Side-chain chemistry of a minibinder against a coral thioesterase

A binder for acyl-coenzyme A thioesterase 13 from Pocilloporidae must cover a chemically mixed surface. The site joins a helix bearing amide, hydroxyl, charged and aliphatic groups to neighbouring stretches rich in proline and aromatic rings. The problem is to bury the nonpolar parts while giving partners to any polar groups that lose their water. All structures and effects described here are computed predictions, and none rests on a binding measurement.

The target sequence is: MYAYISYHLEDRNMSTNVARNVIRQILASYRSTKGFDRVGRKIELLSMSEGKASFKMKVEESHQNPMGNLHGGMTATLIDMLTTVVTFTLPPHKPGVSVNLSISYLRPVPVGEDVTINAEVIKMGRTLVFTTGELLNKDGKLVAKASHTKFIGEGQPTPFTDKQES

The starting design, an 88-residue minibinder, is: MARRYTPDELANMSDKELVALLSEILGDDEPLTVETIENMSPAEYDRMFDRYRRRAEKNGDYKKFFYGLYQMFYILDILAERRRRRRR

Predicted starting complex, target first:
Amino acid sequence: MYAYISYHLEDRNMSTNVARNVIRQILASYRSTKGFDRVGRKIELLSMSEGKASFKMKVEESHQNPMGNLHGGMTATLIDMLTTVVTFTLPPHKPGVSVNLSISYLRPVPVGEDVTINAEVIKMGRTLVFTTGELLNKDGKLVAKASHTKFIGEGQPTPFTDKQES
Amino acid sequence: MARRYTPDELANMSDKELVALLSEILGDDEPLTVETIENMSPAEYDRMFDRYRRRAEKNGDYKKFFYGLYQMFYILDILAERRRRRRR
Repeated sequence: MYAYISYHLEDRNMSTNVARNVIRQILASYRSTKGFDRVGRKIELLSMSEGKASFKMKVEESHQNPMGNLHGGMTATLIDMLTTVVTFTLPPHKPGVSVNLSISYLRPVPVGEDVTINAEVIKMGRTLVFTTGELLNKDGKLVAKASHTKFIGEGQPTPFTDKQES
Repeated sequence: MARRYTPDELANMSDKELVALLSEILGDDEPLTVETIENMSPAEYDRMFDRYRRRAEKNGDYKKFFYGLYQMFYILDILAERRRRRRR
């Protein structure tokens, strides 16, 4: 089991184990949702540690641009979704709303090939969360590099603080 | 459905109260204890979360699924932090 080291260590590893399971459940929910997140139904978790995770997805025809490569919009979607998932795993566990998503597109990925998505929270501020995302091709070369800034300040909904007057 | 608690309300609950709430959210026949949670293996965590997700999918309420998942995660995070402070 790839999580052996994480699971057999101190209480900090217990918290990481919980976060890993939360990620797995969110990814599993993509398979049954009718919403936009269904585009992520084939995403697999590869590994994680506090505040970061790596994912894999095979590029399929539904992800392609007219040239037969991973669509830049799908790249943006993967980064947006997965950096948000990692943000959610850290206190105060707010998914937030995007303020900025900036992406440099560096290499194509043909249909049929895997991409690796690395997502990391760089700084969990009081009102802003700074994250990075990157996609790697099968050879480990950089396909895209991104920064994603999220607002988690007062007034952002959580399951605990849905609008008081619904 | 189970009552939703604010973060402040959860933070003021005892470990036993938090575990009781976690048991209520899960809806399993056998209630959890503080000791059970503290000794849970990775595989047991996987099964616990899988049962919760499958039950929520059967009910078809995606929003309730996320609310419950968020509460479970927050409760477990509080319990882990308290355990860390006690052992140090």

The binder meets the target mainly through its fourth and fifth helices. Each variant is built on the current lead, the best design so far, and compared with it. Swapped residues always belong to the binder, and the residues they touch belong to the target.

The first variant changes tyrosine 67 to isoleucine, where the fifth helix rests on the target's Pro159. Predicted binding is essentially unchanged, and the starting design remains the lead. Isoleucine reaches the same proline, suggesting that this contact does not require an aromatic ring.

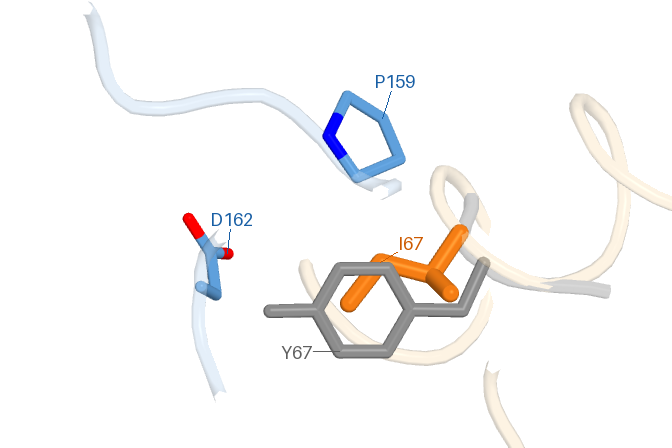
Tyrosine 67 to isoleucine near the target's Pro159 and Asp162, with the old side chain gray, the new one orange and target residues blue. These views use one predicted model apiece and draw its polar contacts as dashes; the discussion ignores those that don't recur across predictions.

Proline 42 to serine alters a fourth-helix residue with no persistent target contact. The variant performs on a par with the lead in silico and is not kept. Serine only grazes Asn17 and Asn21, probably too lightly to matter.

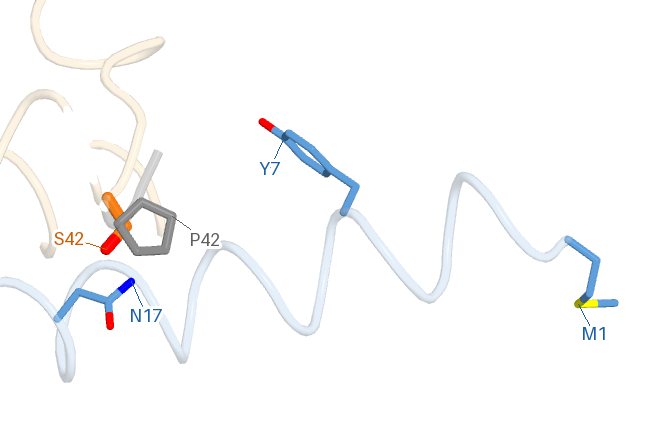
Proline 42 to serine, with the target's Met1, Tyr7 and Asn17.

Arginine 84 to lysine concerns the far end of the fifth helix, where the arginine has no regular partner. The prediction hardly moves, so the arginine stays. Lysine preserves the charge and merely brushes Tyr7 and Asp11.

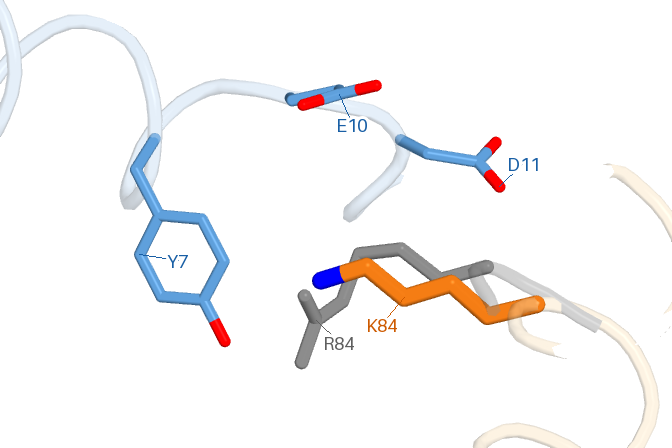
Arginine 84 to lysine, with the target's Tyr7, Glu10 and Asp11.

The next variant combines tyrosine 45 to valine with phenylalanine 66 to asparagine. The tyrosine, in the fourth helix, skims Asn21, and the phenylalanine, in the fifth, lies against Ile26. The pair is predicted to bind far worse and is dropped. No reliable pose emerges, so new contacts cannot be described. Losing nonpolar cover over Ile26 is a plausible cost, but either swap could be responsible.

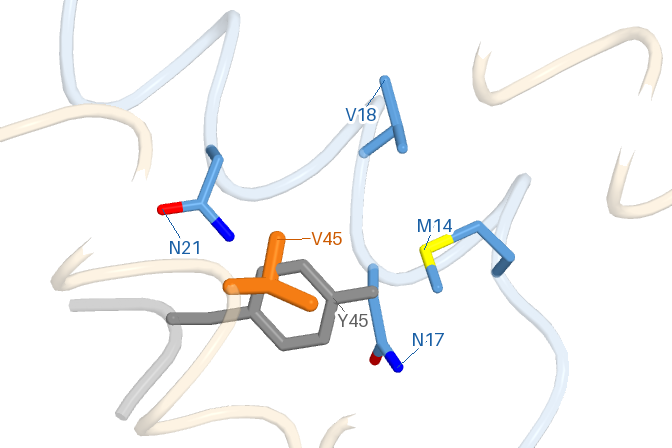
Tyrosine 45 to valine, with the target's Met14, Asn17, Val18 and Asn21.

Tyrosine 5 to isoleucine, in an early loop, is paired with tyrosine 74 to phenylalanine in the fifth helix. The former tyrosine just reaches Phe160, while the latter contacts His93 and Phe160. Computed binding stays level, and neither swap is adopted. Ile5 rests on Phe160 and forms a backbone hydrogen bond with it, and Phe74 adds Pro159, but the binder's Pro7 leaves Phe160. The contacts seem to be rearranged without net benefit.

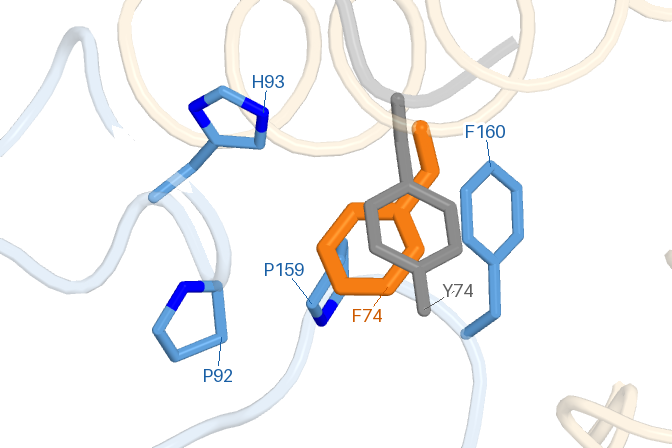
Tyrosine 74 to phenylalanine, with the target's Pro92, His93, Pro159 and Phe160.

Aspartate 50 to threonine is tried with phenylalanine 73 to methionine. The aspartate, in the fourth helix, hydrogen-bonds to Gln25, and the fifth-helix phenylalanine sits among Val18, Ala19, Val22, Thr89 and His93. This variant outperforms the lead in silico and replaces it. Threonine keeps the bond to Gln25, while methionine gives up Val18 and Ala19 and gains Phe88. A flexible chain may fit this hollow better than a rigid ring, although the two swaps are not separated here.

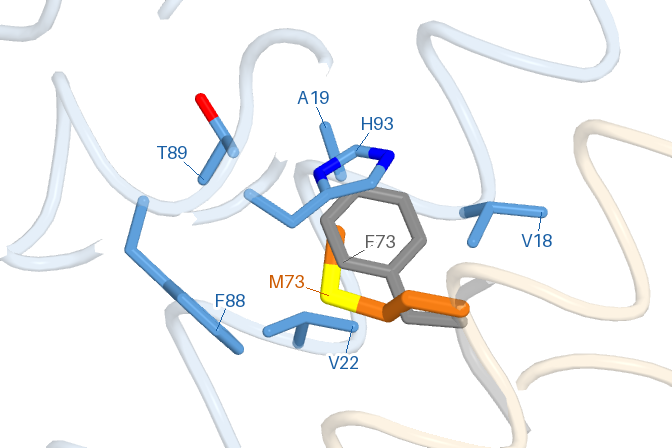
Phenylalanine 73 to methionine, with the target's Val18, Ala19, Val22, Phe88, Thr89 and His93.

Phenylalanine 49 to leucine reshapes a fourth-helix side chain lying across Val18, Asn21, Val22 and Gln25. The variant is predicted to bind better and becomes the current lead. Leucine retains these partners except Val18. The contacts alone do not explain the gain, but a smaller nonpolar group may let the helices settle together more easily.

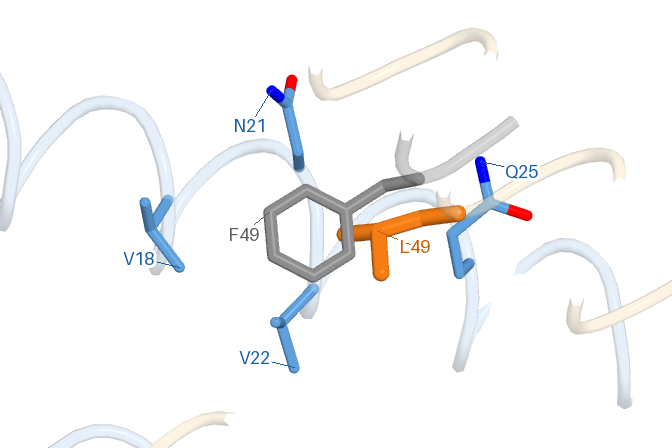
Phenylalanine 49 to leucine, with the target's Val18, Asn21, Val22 and Gln25.

Leucine 49 to valine and glutamate 57 to aspartate shorten two fourth-helix side chains. The leucine touches Asn21, Val22 and Gln25, and the glutamate leans on and hydrogen-bonds to Ser32. The variant underperforms by a wide margin in silico and is discarded. The binder shifts on the target, with valine reaching only Gln25 and aspartate keeping just the hydrogen bond. Insufficient reach at either position could account for this.

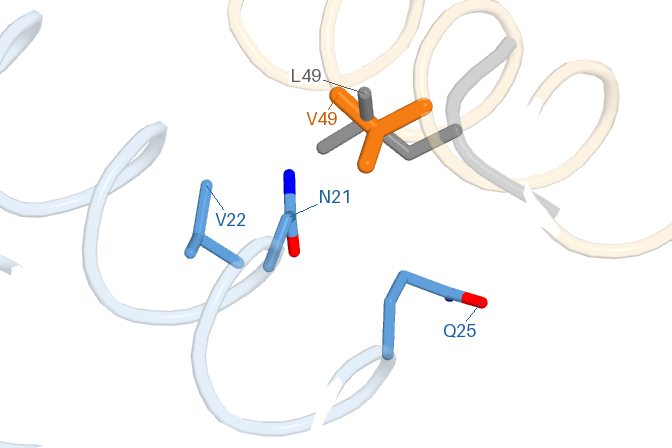
Leucine 49 to valine, with the target's Asn21, Val22 and Gln25.

Leucine 10 to valine trims a first-helix contact with Phe160, while threonine 50 to aspartate reverts the residue bonded to Gln25. Predicted binding is much the same, and the lead stands. Valine still meets Phe160. Aspartate scarcely reaches Gln25, although the binder's Asp46 gains a salt bridge with Arg24. This tolerance hints that Met73 mattered more than Thr50 earlier, though compensation cannot be excluded.

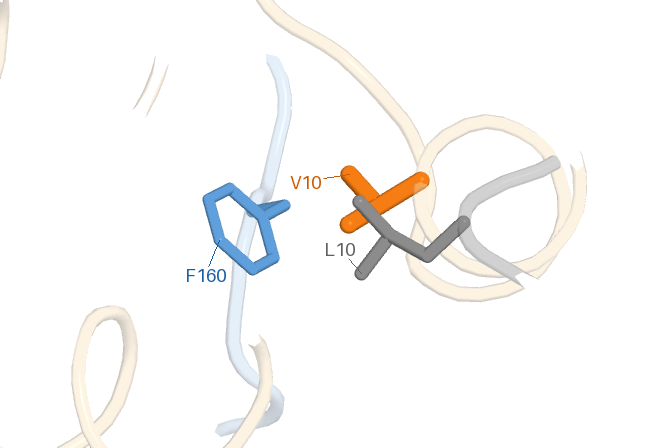
Leucine 10 to valine, with the target's Phe160.

Tyrosine 70 to methionine and aspartate 77 to leucine both fall in the fifth helix. The tyrosine nestles among Phe88, His93, Thr158 and Pro159, and the aspartate hydrogen-bonds to His93. Together the swaps are predicted to bind worse, and both are rejected. Methionine trades Thr158 for Pro95, while leucine lies against Ser15 and Val18. The new nonpolar contacts apparently fail to repay the loss of the ring, the hydrogen bond or both.

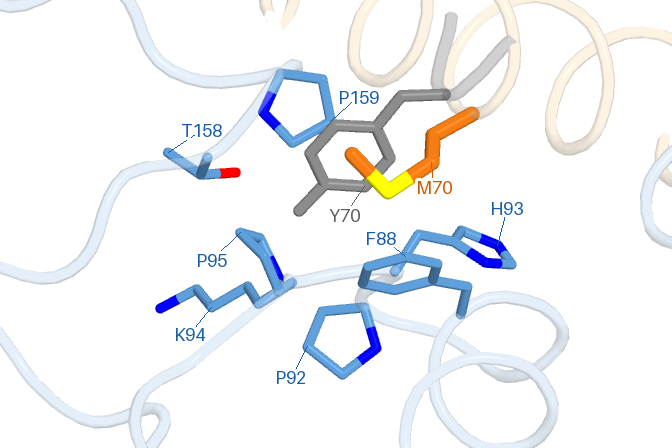
Tyrosine 70 to methionine, with the target's Phe88, Pro92, His93, Lys94, Pro95, Thr158 and Pro159.

Tyrosine 62 to arginine changes a fifth-helix residue that touches Thr33 and hydrogen-bonds to Asp37. In silico the variant outperforms the lead, and it is carried forward. Arginine keeps Thr33, forms a salt bridge with Asp37 and hydrogen-bonds to both the side chain and backbone of Ser29. Its positive charge and multiple donors probably suit this oxygen-rich patch better than a lone hydroxyl.

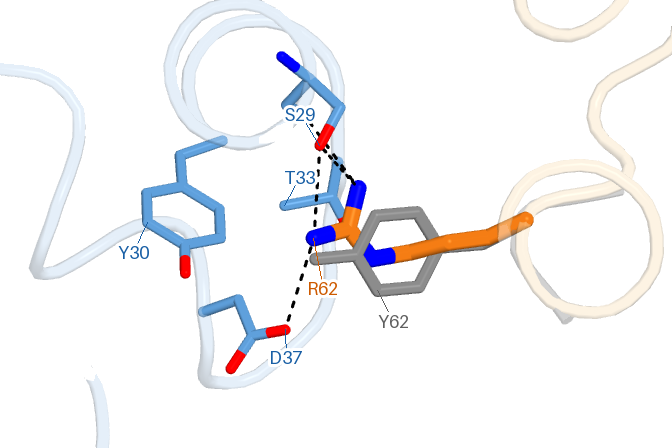
Tyrosine 62 to arginine, with the target's Ser29, Tyr30, Thr33 and Asp37.

Also in the fifth helix, phenylalanine 65 to glycine accompanies arginine 84 to glutamine. The phenylalanine covers Gln25, Ile26 and Ser29, whereas the arginine has no lasting contact. The variant is predicted to bind much worse and is set aside. Neither new residue engages the target steadily, and the pose moves. Glycine is the likelier cause, since it removes a central ring and tends to destabilize helices, but it is not tested alone.

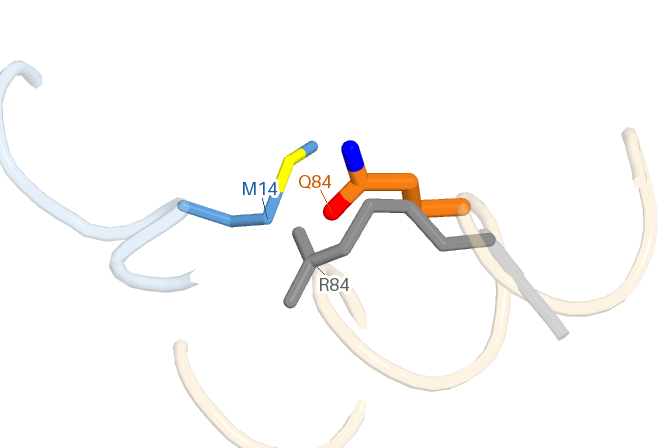
Arginine 84 to glutamine near the target's Met14, with the old binder laid onto the new pose.

Leucine 49 to glutamate puts a charge where the current lead packs against Asn21 and Gln25. This variant underperforms severely in silico, so leucine stays. Glutamate hydrogen-bonds to Gln25, but the binder repositions and loses contacts with Asn17, Val18 and Phe160. That bond probably cannot offset the cost of stripping water from a carboxylate.

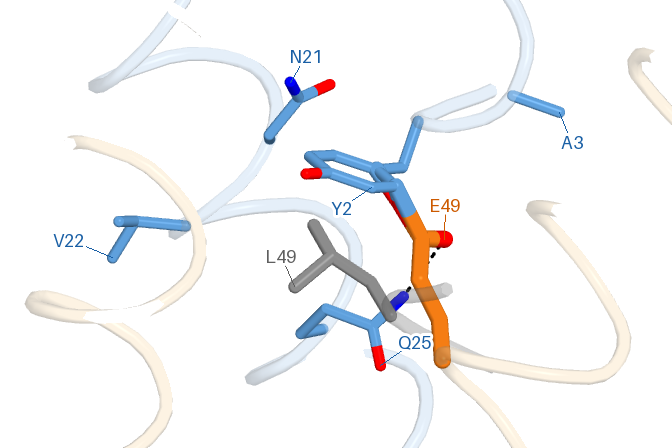
Leucine 49 to glutamate, with the target's Tyr2, Ala3, Asn21, Val22 and Gln25.

Leucine 49 to tyrosine is combined with phenylalanine 65 to leucine, exchanging aliphatic and aromatic character at two residues that share Gln25. The leucine also touches Asn21, and the phenylalanine Ile26 and Ser29. The combination is predicted to bind far worse and is not retained. Tyrosine contacts Asn21, Val22 and Gln25, but Leu65 only skims Ser29. The cause may be lost cover at 65, excess bulk at 49 or both.

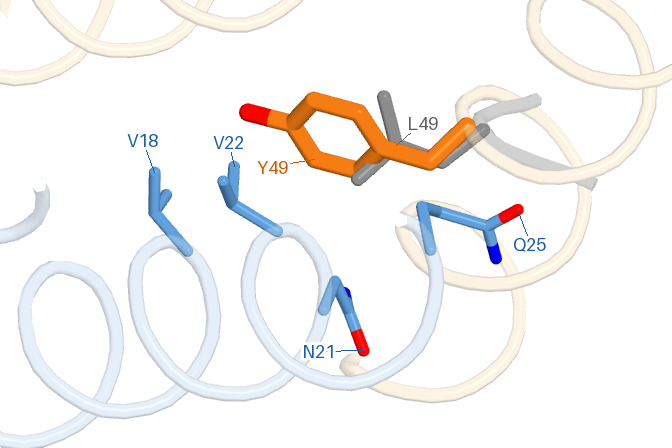
Leucine 49 to tyrosine, with the target's Val18, Asn21, Val22 and Gln25.

Proline 42 to aspartate is joined by tyrosine 67 to isoleucine. In the current lead, the proline rests on Asn17 and the tyrosine on Pro159. The variant is predicted to bind better and takes over as lead. Aspartate forms salt bridges with Arg20 and Arg24 and a hydrogen bond with Asn21, while isoleucine keeps Pro159. Since Ile67 alone and an uncharged Ser42 each made little difference in the starting design, the new negative charge is the probable source of the gain.

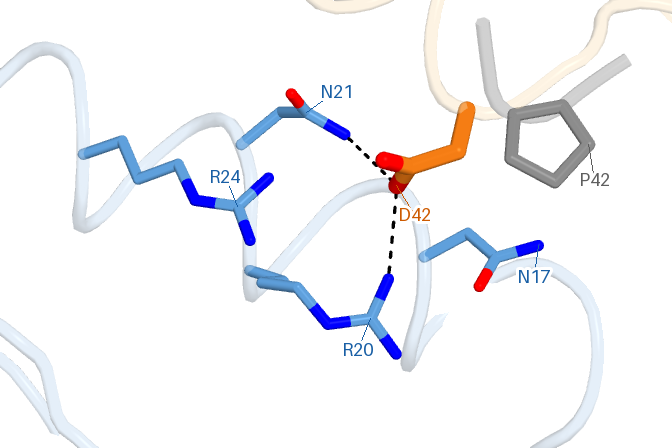
Proline 42 to aspartate, with the target's Asn17, Arg20, Asn21 and Arg24.

This variant is the best overall. It carries Asp42, Leu49, Thr50, Arg62, Ile67 and Met73, has a confidently modelled interface, and is predicted to bind far better than the starting design.

Its sequence is: MARRYTPDELANMSDKELVALLSEILGDDEPLTVETIENMSDAEYDRMLTRYRRRAEKNGDRKKFFIGLYQMMYILDILAERRRRRRR

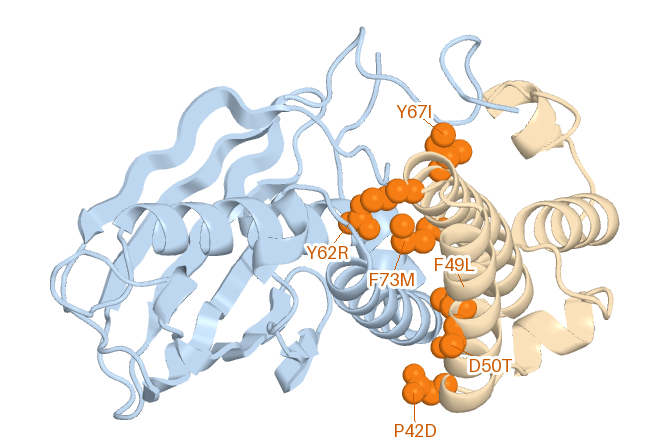
The final complex, with the target pale blue, the binder pale orange and side chains that differ from the start as orange spheres.

For this target, the predictions favor a nonpolar core flanked by complementary charges. Binder position 49 does best with a medium-sized aliphatic side chain against the target's Asn21 and Gln25. Aromatic rings at 65 and 66 cover the region around the target's Ile26, and Tyr70 and a flexible Met73 meet its Phe88 and His93, although the evidence for these comes from paired swaps. At the edges, the predictions favor an acid at 42 facing the target's Arg20 and Arg24, and arginine at 62 facing its Ser29 and Asp37. The binder's Glu57 and Asp77 supply hydrogen bonds that seem worth keeping, while positions 5, 10, 50, 67, 74 and 84 appear to tolerate modest change. The predictions argue against an acid at 49, and suggest avoiding smaller side chains at 45, 65 and 66 or any move away from leucine's size at 49.